An antibody Fv against the chaperone NapD

The binder covered a patch of NapD, a chaperone from Aliagarivorans, made of one face of a helix and the neighboring strands. The heavy chain (VH) lay along the strands, and the light chain (VL) mainly against the helix. Every structure and binding outcome here was computed, and nothing was measured.

The target, possibly one domain of the protein: MDEFHVSSAVVYCQPPSIQALIEELTAYEGVEVHGFHPEGRLVVTVEGGERSGLVDVIEEINRLPKVLCANLVYHQYESNDHNEKEEG

The starting design: VH: EVQLLESGGGVVQPGGSLRLSCAASGFIFSFYGMNWVRQAPGRGLEWVSAIIADEGDTYYADSVKGRFTISRDNSKNTLYLQMNSLRAEDTAVYYCAKAYSSSPFFVGINALSYWGQGTLVTVSS VL: DIVMTQSPLSLPVTPGEPASISCRSSQSLVDDSGIQYLDWYLQKPGQSPQLLIYLASIRFSGVPDRFSGSGSGTDFTLKISRVEAEDVGVYYCMQTLQYPLTFGQGTRLEIK

This is the structural model for those sequences.
Amino acid sequence: MDEFHVSSAVVYCQPPSIQALIEELTAYEGVEVHGFHPEGRLVVTVEGGERSGLVDVIEEINRLPKVLCANLVYHQYESNDHNEKEEG
Amino acid sequence: EVQLLESGGGVVQPGGSLRLSCAASGFIFSFYGMNWVRQAPGRGLEWVSAIIADEGDTYYADSVKGRFTISRDNSKNTLYLQMNSLRAEDTAVYYCAKAYSSSPFFVGINALSYWGQGTLVTVSS
Amino acid sequence: DIVMTQSPLSLPVTPGEPASISCRSSQSLVDDSGIQYLDWYLQKPGQSPQLLIYLASIRFSGVPDRFSGSGSGTDFTLKISRVEAEDVGVYYCMQTLQYPLTFGQGTRLEIK
């Protein structure tokens, strides 16, 4: 509970699939869609208590019919010390 | 974990001024667009103003344009609404609300995902 | 400005029965990518509004699956498959296609 794992990925799809894919992706626990590019790129985060669970979710996403590929673009983040001391 | 706390409401005479503040925590404040939404007593919701991420552009409802100024201080995680030339019809609870997502490089999702508890502004003679 | 019109404005329901709320926009809320920029919010008595549905059909985190949304450009519907007592409140649609953002008038859902 004191730490968690987050991975960021770019999910590629055909442009007409963007709306449907946002719905499919956000149905996974710990998955959020942060935005998209009209050419068929979705910015997604996957979070959970274990690193292996995040890898499994990304692999499941890669196998979705509407997904052309999903690429990991951000390494794991365990704690946030950015700005916390400055603002407190 | 996201928390938004409005303050600065009160009673003011017509033509007066008031500044609202919204203290934000639990997210990286500068990455998100922020909004003010108001609700007159017994009435529906009215969007008032927005400021996009990283001190970007500002937008206003026609009813407040020229009288209200939205601003943010990203170093203090604080959103502001300066309200001038107040009128009786500005009487409302004012809510601070966070956009779901924002990005300068992607189309963001401007749904209002988290709301504060509101602060009451009463404009009365 | 995009005008949002909700119906009905008052909706008495019996618990356990379905409910449906309509929202119509004065212009299409669909962009060139097919994204539909319509949200649904619930304001329970004495509380701040909360997001239920965004982009017409996507449930926000923690929202029960008895809530669903659909839409076709200018006509949008929020459905509750089985109304529970905790669903009482005022439901608002809001468009996010363009500024100024605009809400519907609200639909008050009440237990009869």

Numbering runs sequentially along each chain, rather than by an antibody scheme, and binder residues are labeled VH or VL. Each mutant was built on the running best and compared with it.

The first mutant combined VH S101->Y and VH F106->L in CDR-H3. The serine had contacted target H34 and hydrogen-bonded to its backbone, while the phenylalanine had rested on target G35, F36, H37 and V43. My read of the prediction was a probable loss in affinity. The mutant could not be placed reliably, so its contacts were unknown. Crowding by tyrosine or the loss of a broad aromatic ring could each have been responsible.

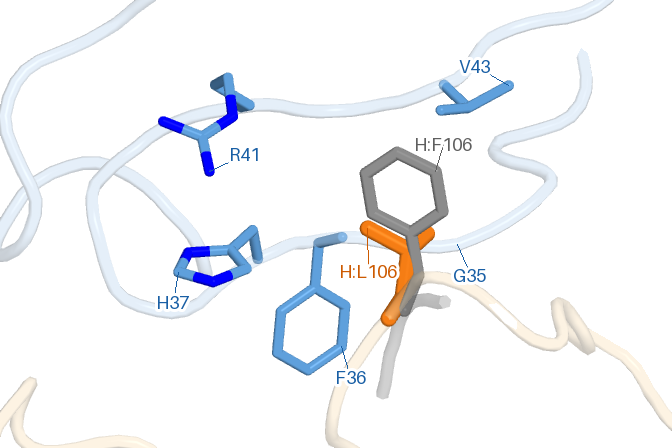
VH F106->L beside target G35, F36, H37, R41 and V43, with the old side chain gray, the new one orange and the target's residues blue. These views use one predicted model apiece and draw its polar contacts as dashes; some don't hold up in repeat predictions, and the text doesn't count them.

VL G34->Y, in CDR-L1, came with VL I58->H, in CDR-L2. The glycine had grazed target Q19, and the isoleucine had lain against I22 and E23 on the target's helix. This variant showed reduced predicted binding. No dependable pose emerged. The loop may have needed glycine's flexibility, or the helix may have preferred a nonpolar partner.

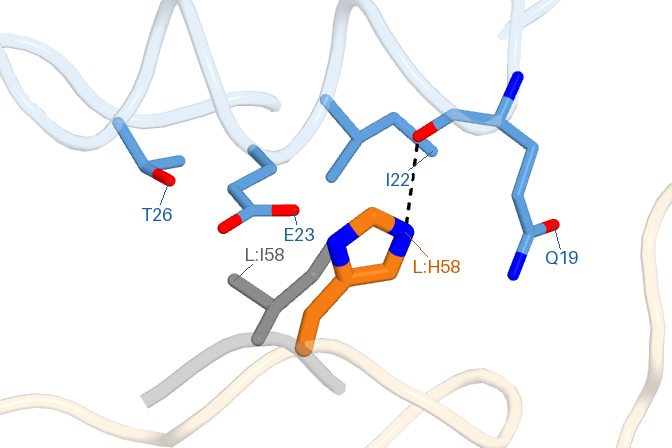
VL I58->H with target Q19, I22, E23 and T26.

VH V107->F changed a residue that touched target F36 and P38 and shared a backbone-to-backbone hydrogen bond with F36. With it in place, the binder appeared in the model to match the running best. Phenylalanine kept those interactions, while VH I109 gained contact with target F36 and the VL Q36 backbone bonded to target Q19. The larger ring reached no new partner, which may explain why valine sufficed. The substitution was not kept.

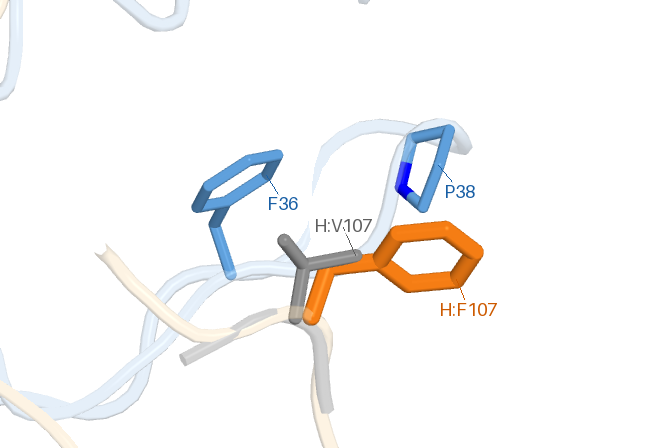
VH V107->F with target F36 and P38.

VL S33->T was paired with VL L55->V. The serine had brushed target P15 and P38, and the leucine's backbone had hydrogen-bonded to target Q19. If both were introduced, binding was expected to weaken. The model settled on no trustworthy arrangement. Both new side chains branch next to the backbone and might have strained their loops, though neither was tested alone.

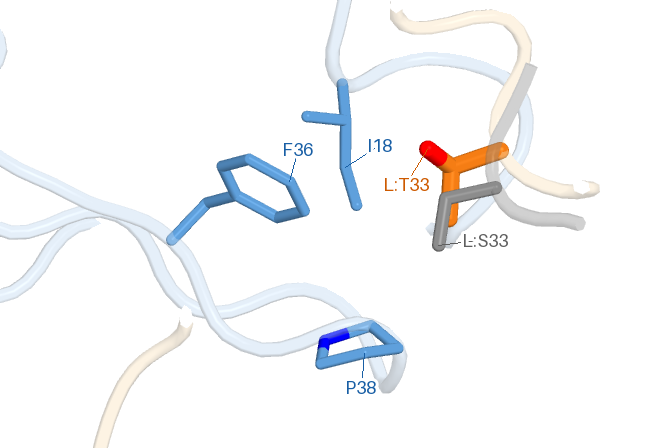
VL S33->T with target I18, F36 and P38.

VL Q36->T shortened a residue at the fringe of target Q19. Following this substitution, the complex was predicted to be about equally stable. Threonine made similarly faint contact, suggesting that one polar side chain offered as little as the other. The starting design remained the running best.

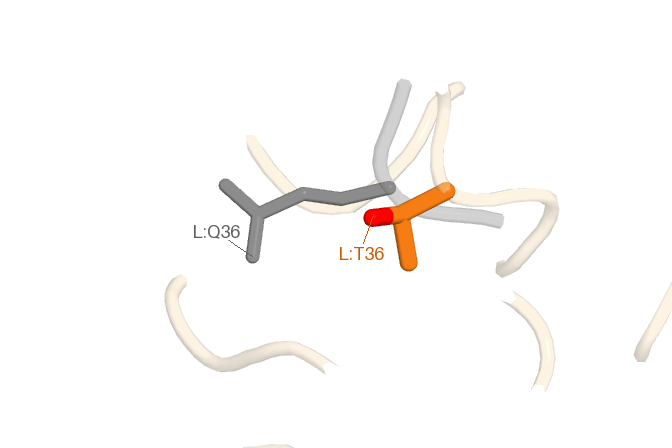
VL Q36->T, with no target residue near enough to be drawn.

VL I35->V removed a methyl group from a side chain touching target I18, Q19 and F36. The computed verdict was an improvement on the running best. Valine retained only F36, but VL S33 now met target I18 and the VL Q36 backbone bonded to target Q19. VH F106 also traded target F36 for H34. A slightly smaller nonpolar group may have let CDR-L1 settle more comfortably. This mutant became the running best.

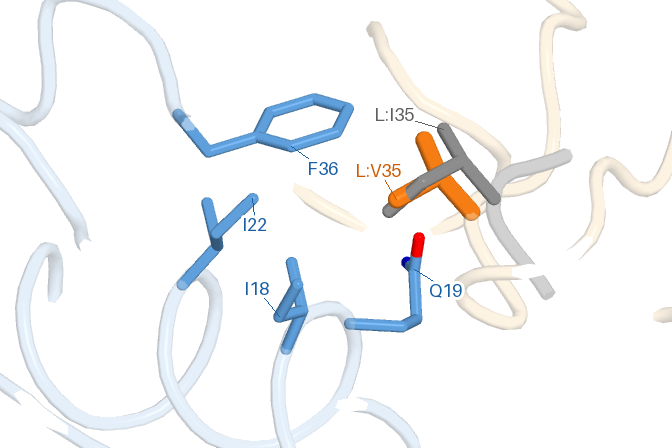
VL I35->V with target I18, Q19, I22 and F36.

VL L55->Y replaced a leucine that by now leaned on target I22 as well as bonding to Q19 through its backbone. I read the prediction as probably no real difference. Tyrosine preserved both interactions and reached target F36. Elsewhere, new contacts included backbone hydrogen bonds from VH F105 to target H37 and from VL S33 to target Q19, but VL Q36 lost its bond. Gains and losses may have canceled, and leucine stayed.

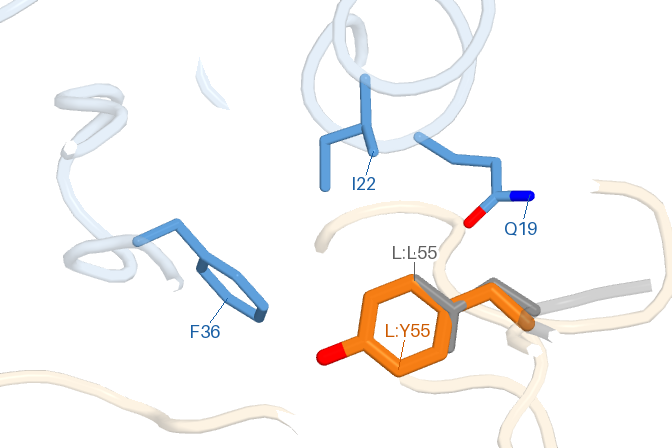
VL L55->Y with target Q19, I22 and F36.

VL G34->D and VL V35->W altered the glycine skimming target Q19 and the valine resting on target F36. The variant showed greatly reduced binding in the prediction. It had no credible pose. Tryptophan was plausibly too large for a site that suited valine, although replacing the flexible glycine with a charged residue could also have hurt.

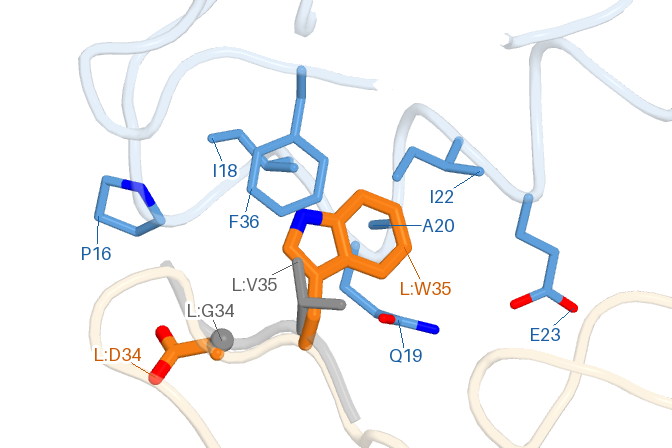
VL V35->W and VL G34->D laid onto the earlier design's pose, with target P16, I18, Q19, A20, I22, E23 and F36.

VL S33->P came with VL I58->L. The serine had touched target I18, and the isoleucine had spanned target I22, E23 and T26. With these in place, the modeled binder appeared to underperform the running best. Proline added target P15 and P38, but leucine lost T26, and VL S57 lost a hydrogen bond to target E23. A poorer fit along the helix, or a stiffened CDR-L1, may have outweighed the added contacts.

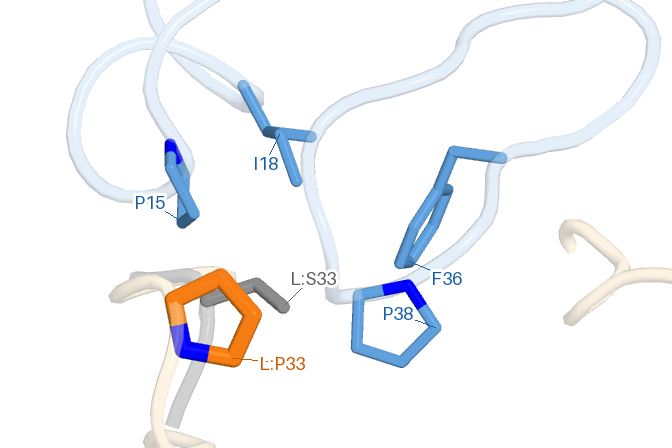
VL S33->P with target P15, I18, F36 and P38.

VH I109->F was combined with VL Q36->L. The isoleucine had only just reached target V33, H34 and G35, and the glutamine had bonded to target Q19 through its backbone. With both introduced, binding was predicted to improve greatly. Phenylalanine lay across target V33, H34, G35 and F36, while leucine kept the backbone bond and also pressed against Q19. VL S33 shifted from target I18 to F36. Glycine has no side chain, so target G35 probably left room for a flat ring on the strand, though either substitution could have driven the gain. Both were carried forward.

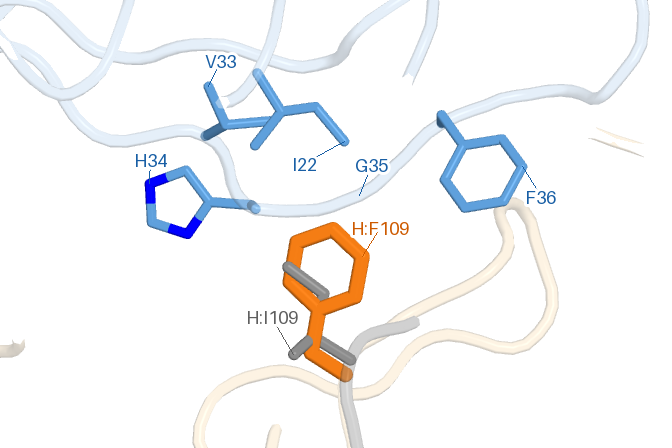
VH I109->F with target I22, V33, H34, G35 and F36.

VH V107->I came with VL S57->R. The valine had touched target F36 and P38, with its backbone bond to F36, and the serine had hydrogen-bonded to target E23. Following these substitutions, the computed complex was more stable. Isoleucine reproduced valine's interactions, while arginine lay against E23 and formed a salt bridge with it. Pairing opposite charges seemed the likelier explanation, but it was not isolated. Both joined the running best.

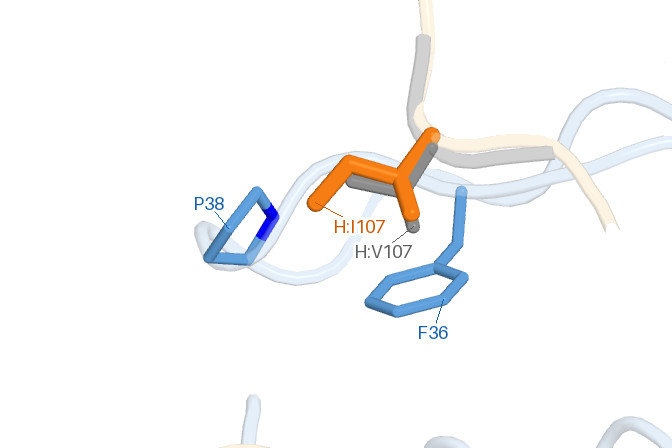
VH V107->I with target F36 and P38.

VH F105->Y added a hydroxyl to a residue whose backbone was hydrogen-bonded to target H37. The predicted result was no change from the running best. Tyrosine made only marginal contact with H37, and the bond disappeared, suggesting that it had contributed little. Phenylalanine was retained.

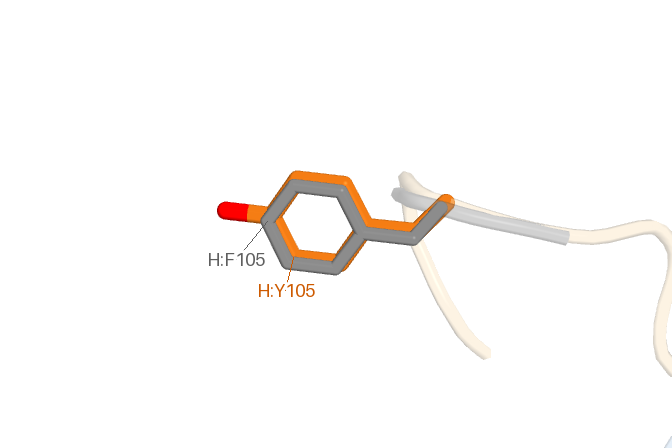
VH F105->Y, with no target residue close enough to be shown.

VH S101->V and VH F105->L changed the serine bonded to the backbone of target H34 and the phenylalanine whose own backbone bonded to target H37. My reading of the model was that affinity probably fell. Leucine kept the H37 bond, and valine still touched H34 but had no hydroxyl to bond with it. That missing bond was a plausible cause, although removing the ring at VH 105 may have contributed.

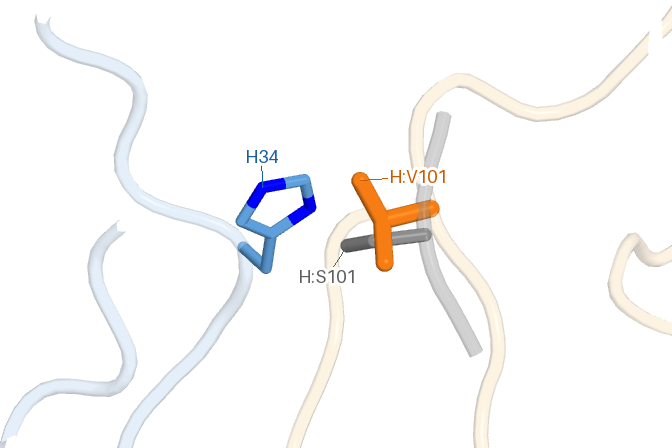
VH S101->V with target H34.

VH Y100->D replaced a tyrosine in glancing contact with target E32 and V33. This variant showed sharply reduced predicted binding. Aspartate found no stable partner, VH S101 let go of target H34, and VH F105 lost its bond to target H37, though VH F106 regained target F36. The new negative charge may have been repelled by target E32, or tyrosine may have supported the shape of CDR-H3. A residue can evidently matter in the model while hardly touching the target.

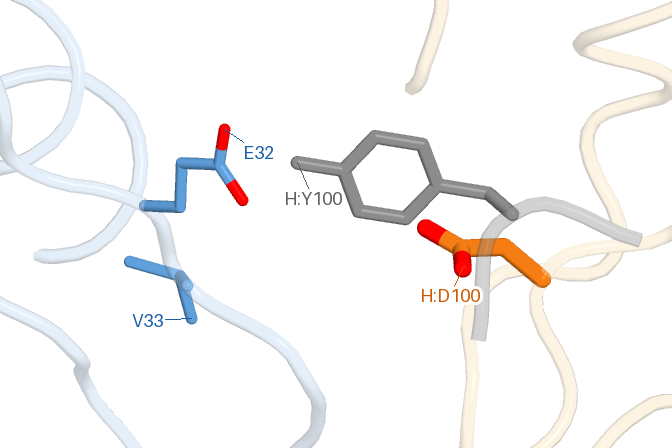
VH Y100->D with target E32 and V33.

VL I58->N put a polar side chain where isoleucine had covered target I22, E23 and T26. With it in place, the binder was predicted to fall short of the running best. Asparagine still touched E23 and made a hydrogen bond to T26, but lost I22. An exposed hydrogen bond competes with water and probably could not repay the lost nonpolar packing. The earlier histidine and leucine mutants, though double substitutions, also fitted a preference for isoleucine's shape and chemistry.

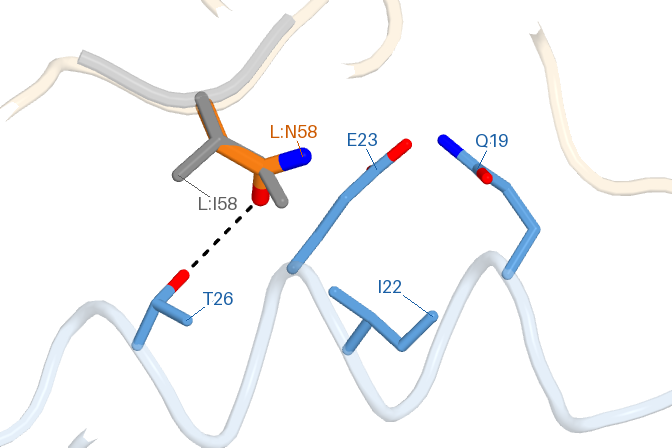
VL I58->N with target Q19, I22, E23 and T26.

VL V35->T was paired with VL L36->V. The valine had rested on target F36, and the leucine had both contacted and backbone-bonded to target Q19. If these were introduced, the model expected binding to weaken. Threonine still met F36, and the new valine kept the backbone bond but no longer packed against Q19. A hydroxyl beside an aromatic ring, a shorter reach toward Q19, or both could have explained the loss.

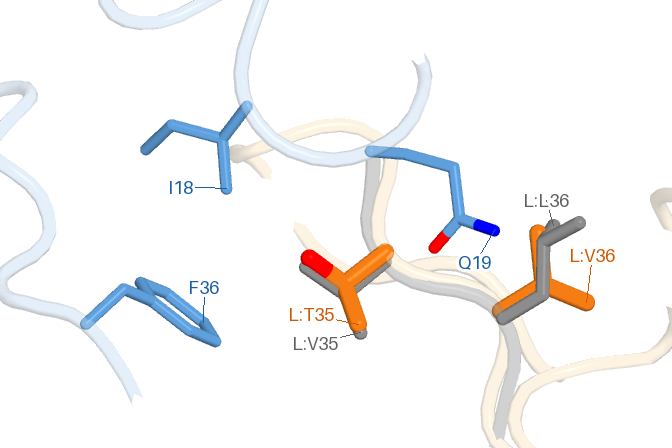
VL V35->T and VL L36->V with target I18, Q19 and F36.

VL G34->A and VL Y37->L changed residues in light contact with target Q19 and F36, respectively. Following the pair, the predicted complex was less stable. Alanine grazed target P16 and Q19, and leucine made no lasting contact. These small differences did not explain the result, so an effect on loop shape was possible.

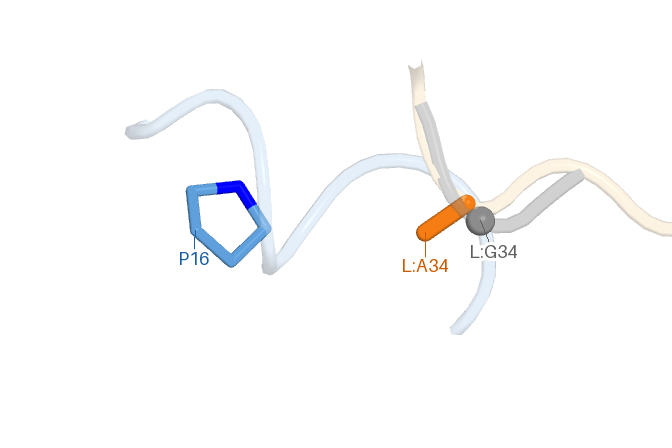
VL G34->A with target P16.

VH G108->Y came with VH F109->L. The glycine had skimmed target H34 and G35, and the phenylalanine had covered target V33 through F36. The computed outcome was a large regression from the running best. Tyrosine held no consistent contact, and leucine only brushed V33 and F36. VH S101 and VH F106 stopped packing on target H34, and VH F105 lost its bond to target H37, while VL S33 regained target I18. Bulk in place of glycine, loss of the flat ring, or both probably unseated CDR-H3.

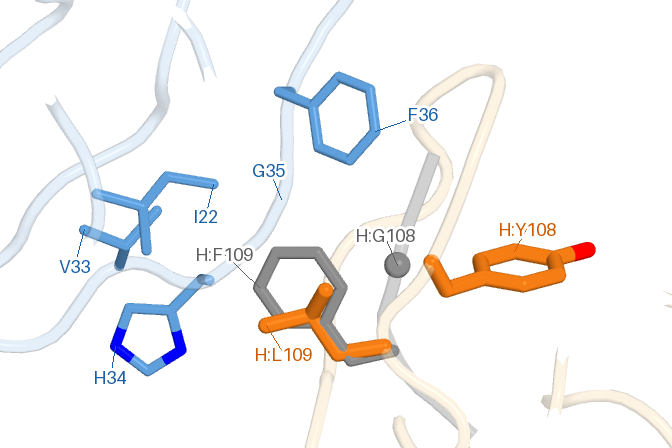
VH F109->L and VH G108->Y with target I22, V33, H34, G35 and F36.

The best design overall carried VH V107->I and I109->F with VL I35->V, Q36->L and S57->R. It was predicted to bind far better than the start, with a confidently modeled interface.

Its sequence: VH: EVQLLESGGGVVQPGGSLRLSCAASGFIFSFYGMNWVRQAPGRGLEWVSAIIADEGDTYYADSVKGRFTISRDNSKNTLYLQMNSLRAEDTAVYYCAKAYSSSPFFIGFNALSYWGQGTLVTVSS VL: DIVMTQSPLSLPVTPGEPASISCRSSQSLVDDSGVLYLDWYLQKPGQSPQLLIYLARIRFSGVPDRFSGSGSGTDFTLKISRVEAEDVGVYYCMQTLQYPLTFGQGTRLEIK

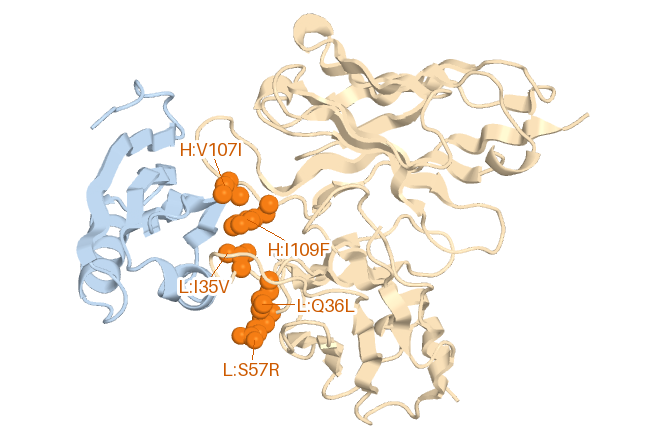
The whole final complex, with the target pale blue, the binder pale orange and the side chains that differ from the start as orange spheres.

Along the target's strands, the predictions favored phenylalanines at VH 106 and 109 covering the surface around target G35, and serine at VH 101 bonding to the backbone of target H34. VH 107 supplied a backbone bond to target F36 and tolerated several nonpolar side chains. Toward the helix, they favored a small nonpolar valine at VL 35 against target F36, leucine at VL 36 and leucine or tyrosine at VL 55 beside target Q19, arginine at VL 57 facing target E23, and isoleucine at VL 58 over target I22 and T26. Several of these preferences rested on paired substitutions and were therefore less certain.

The predictions argued against an acidic residue at VH 100 near target E32 and a polar one at VL 58. More tentatively, they disfavored bulk or polarity at VL 35 and replacing the loop glycines at VL 34 and VH 108.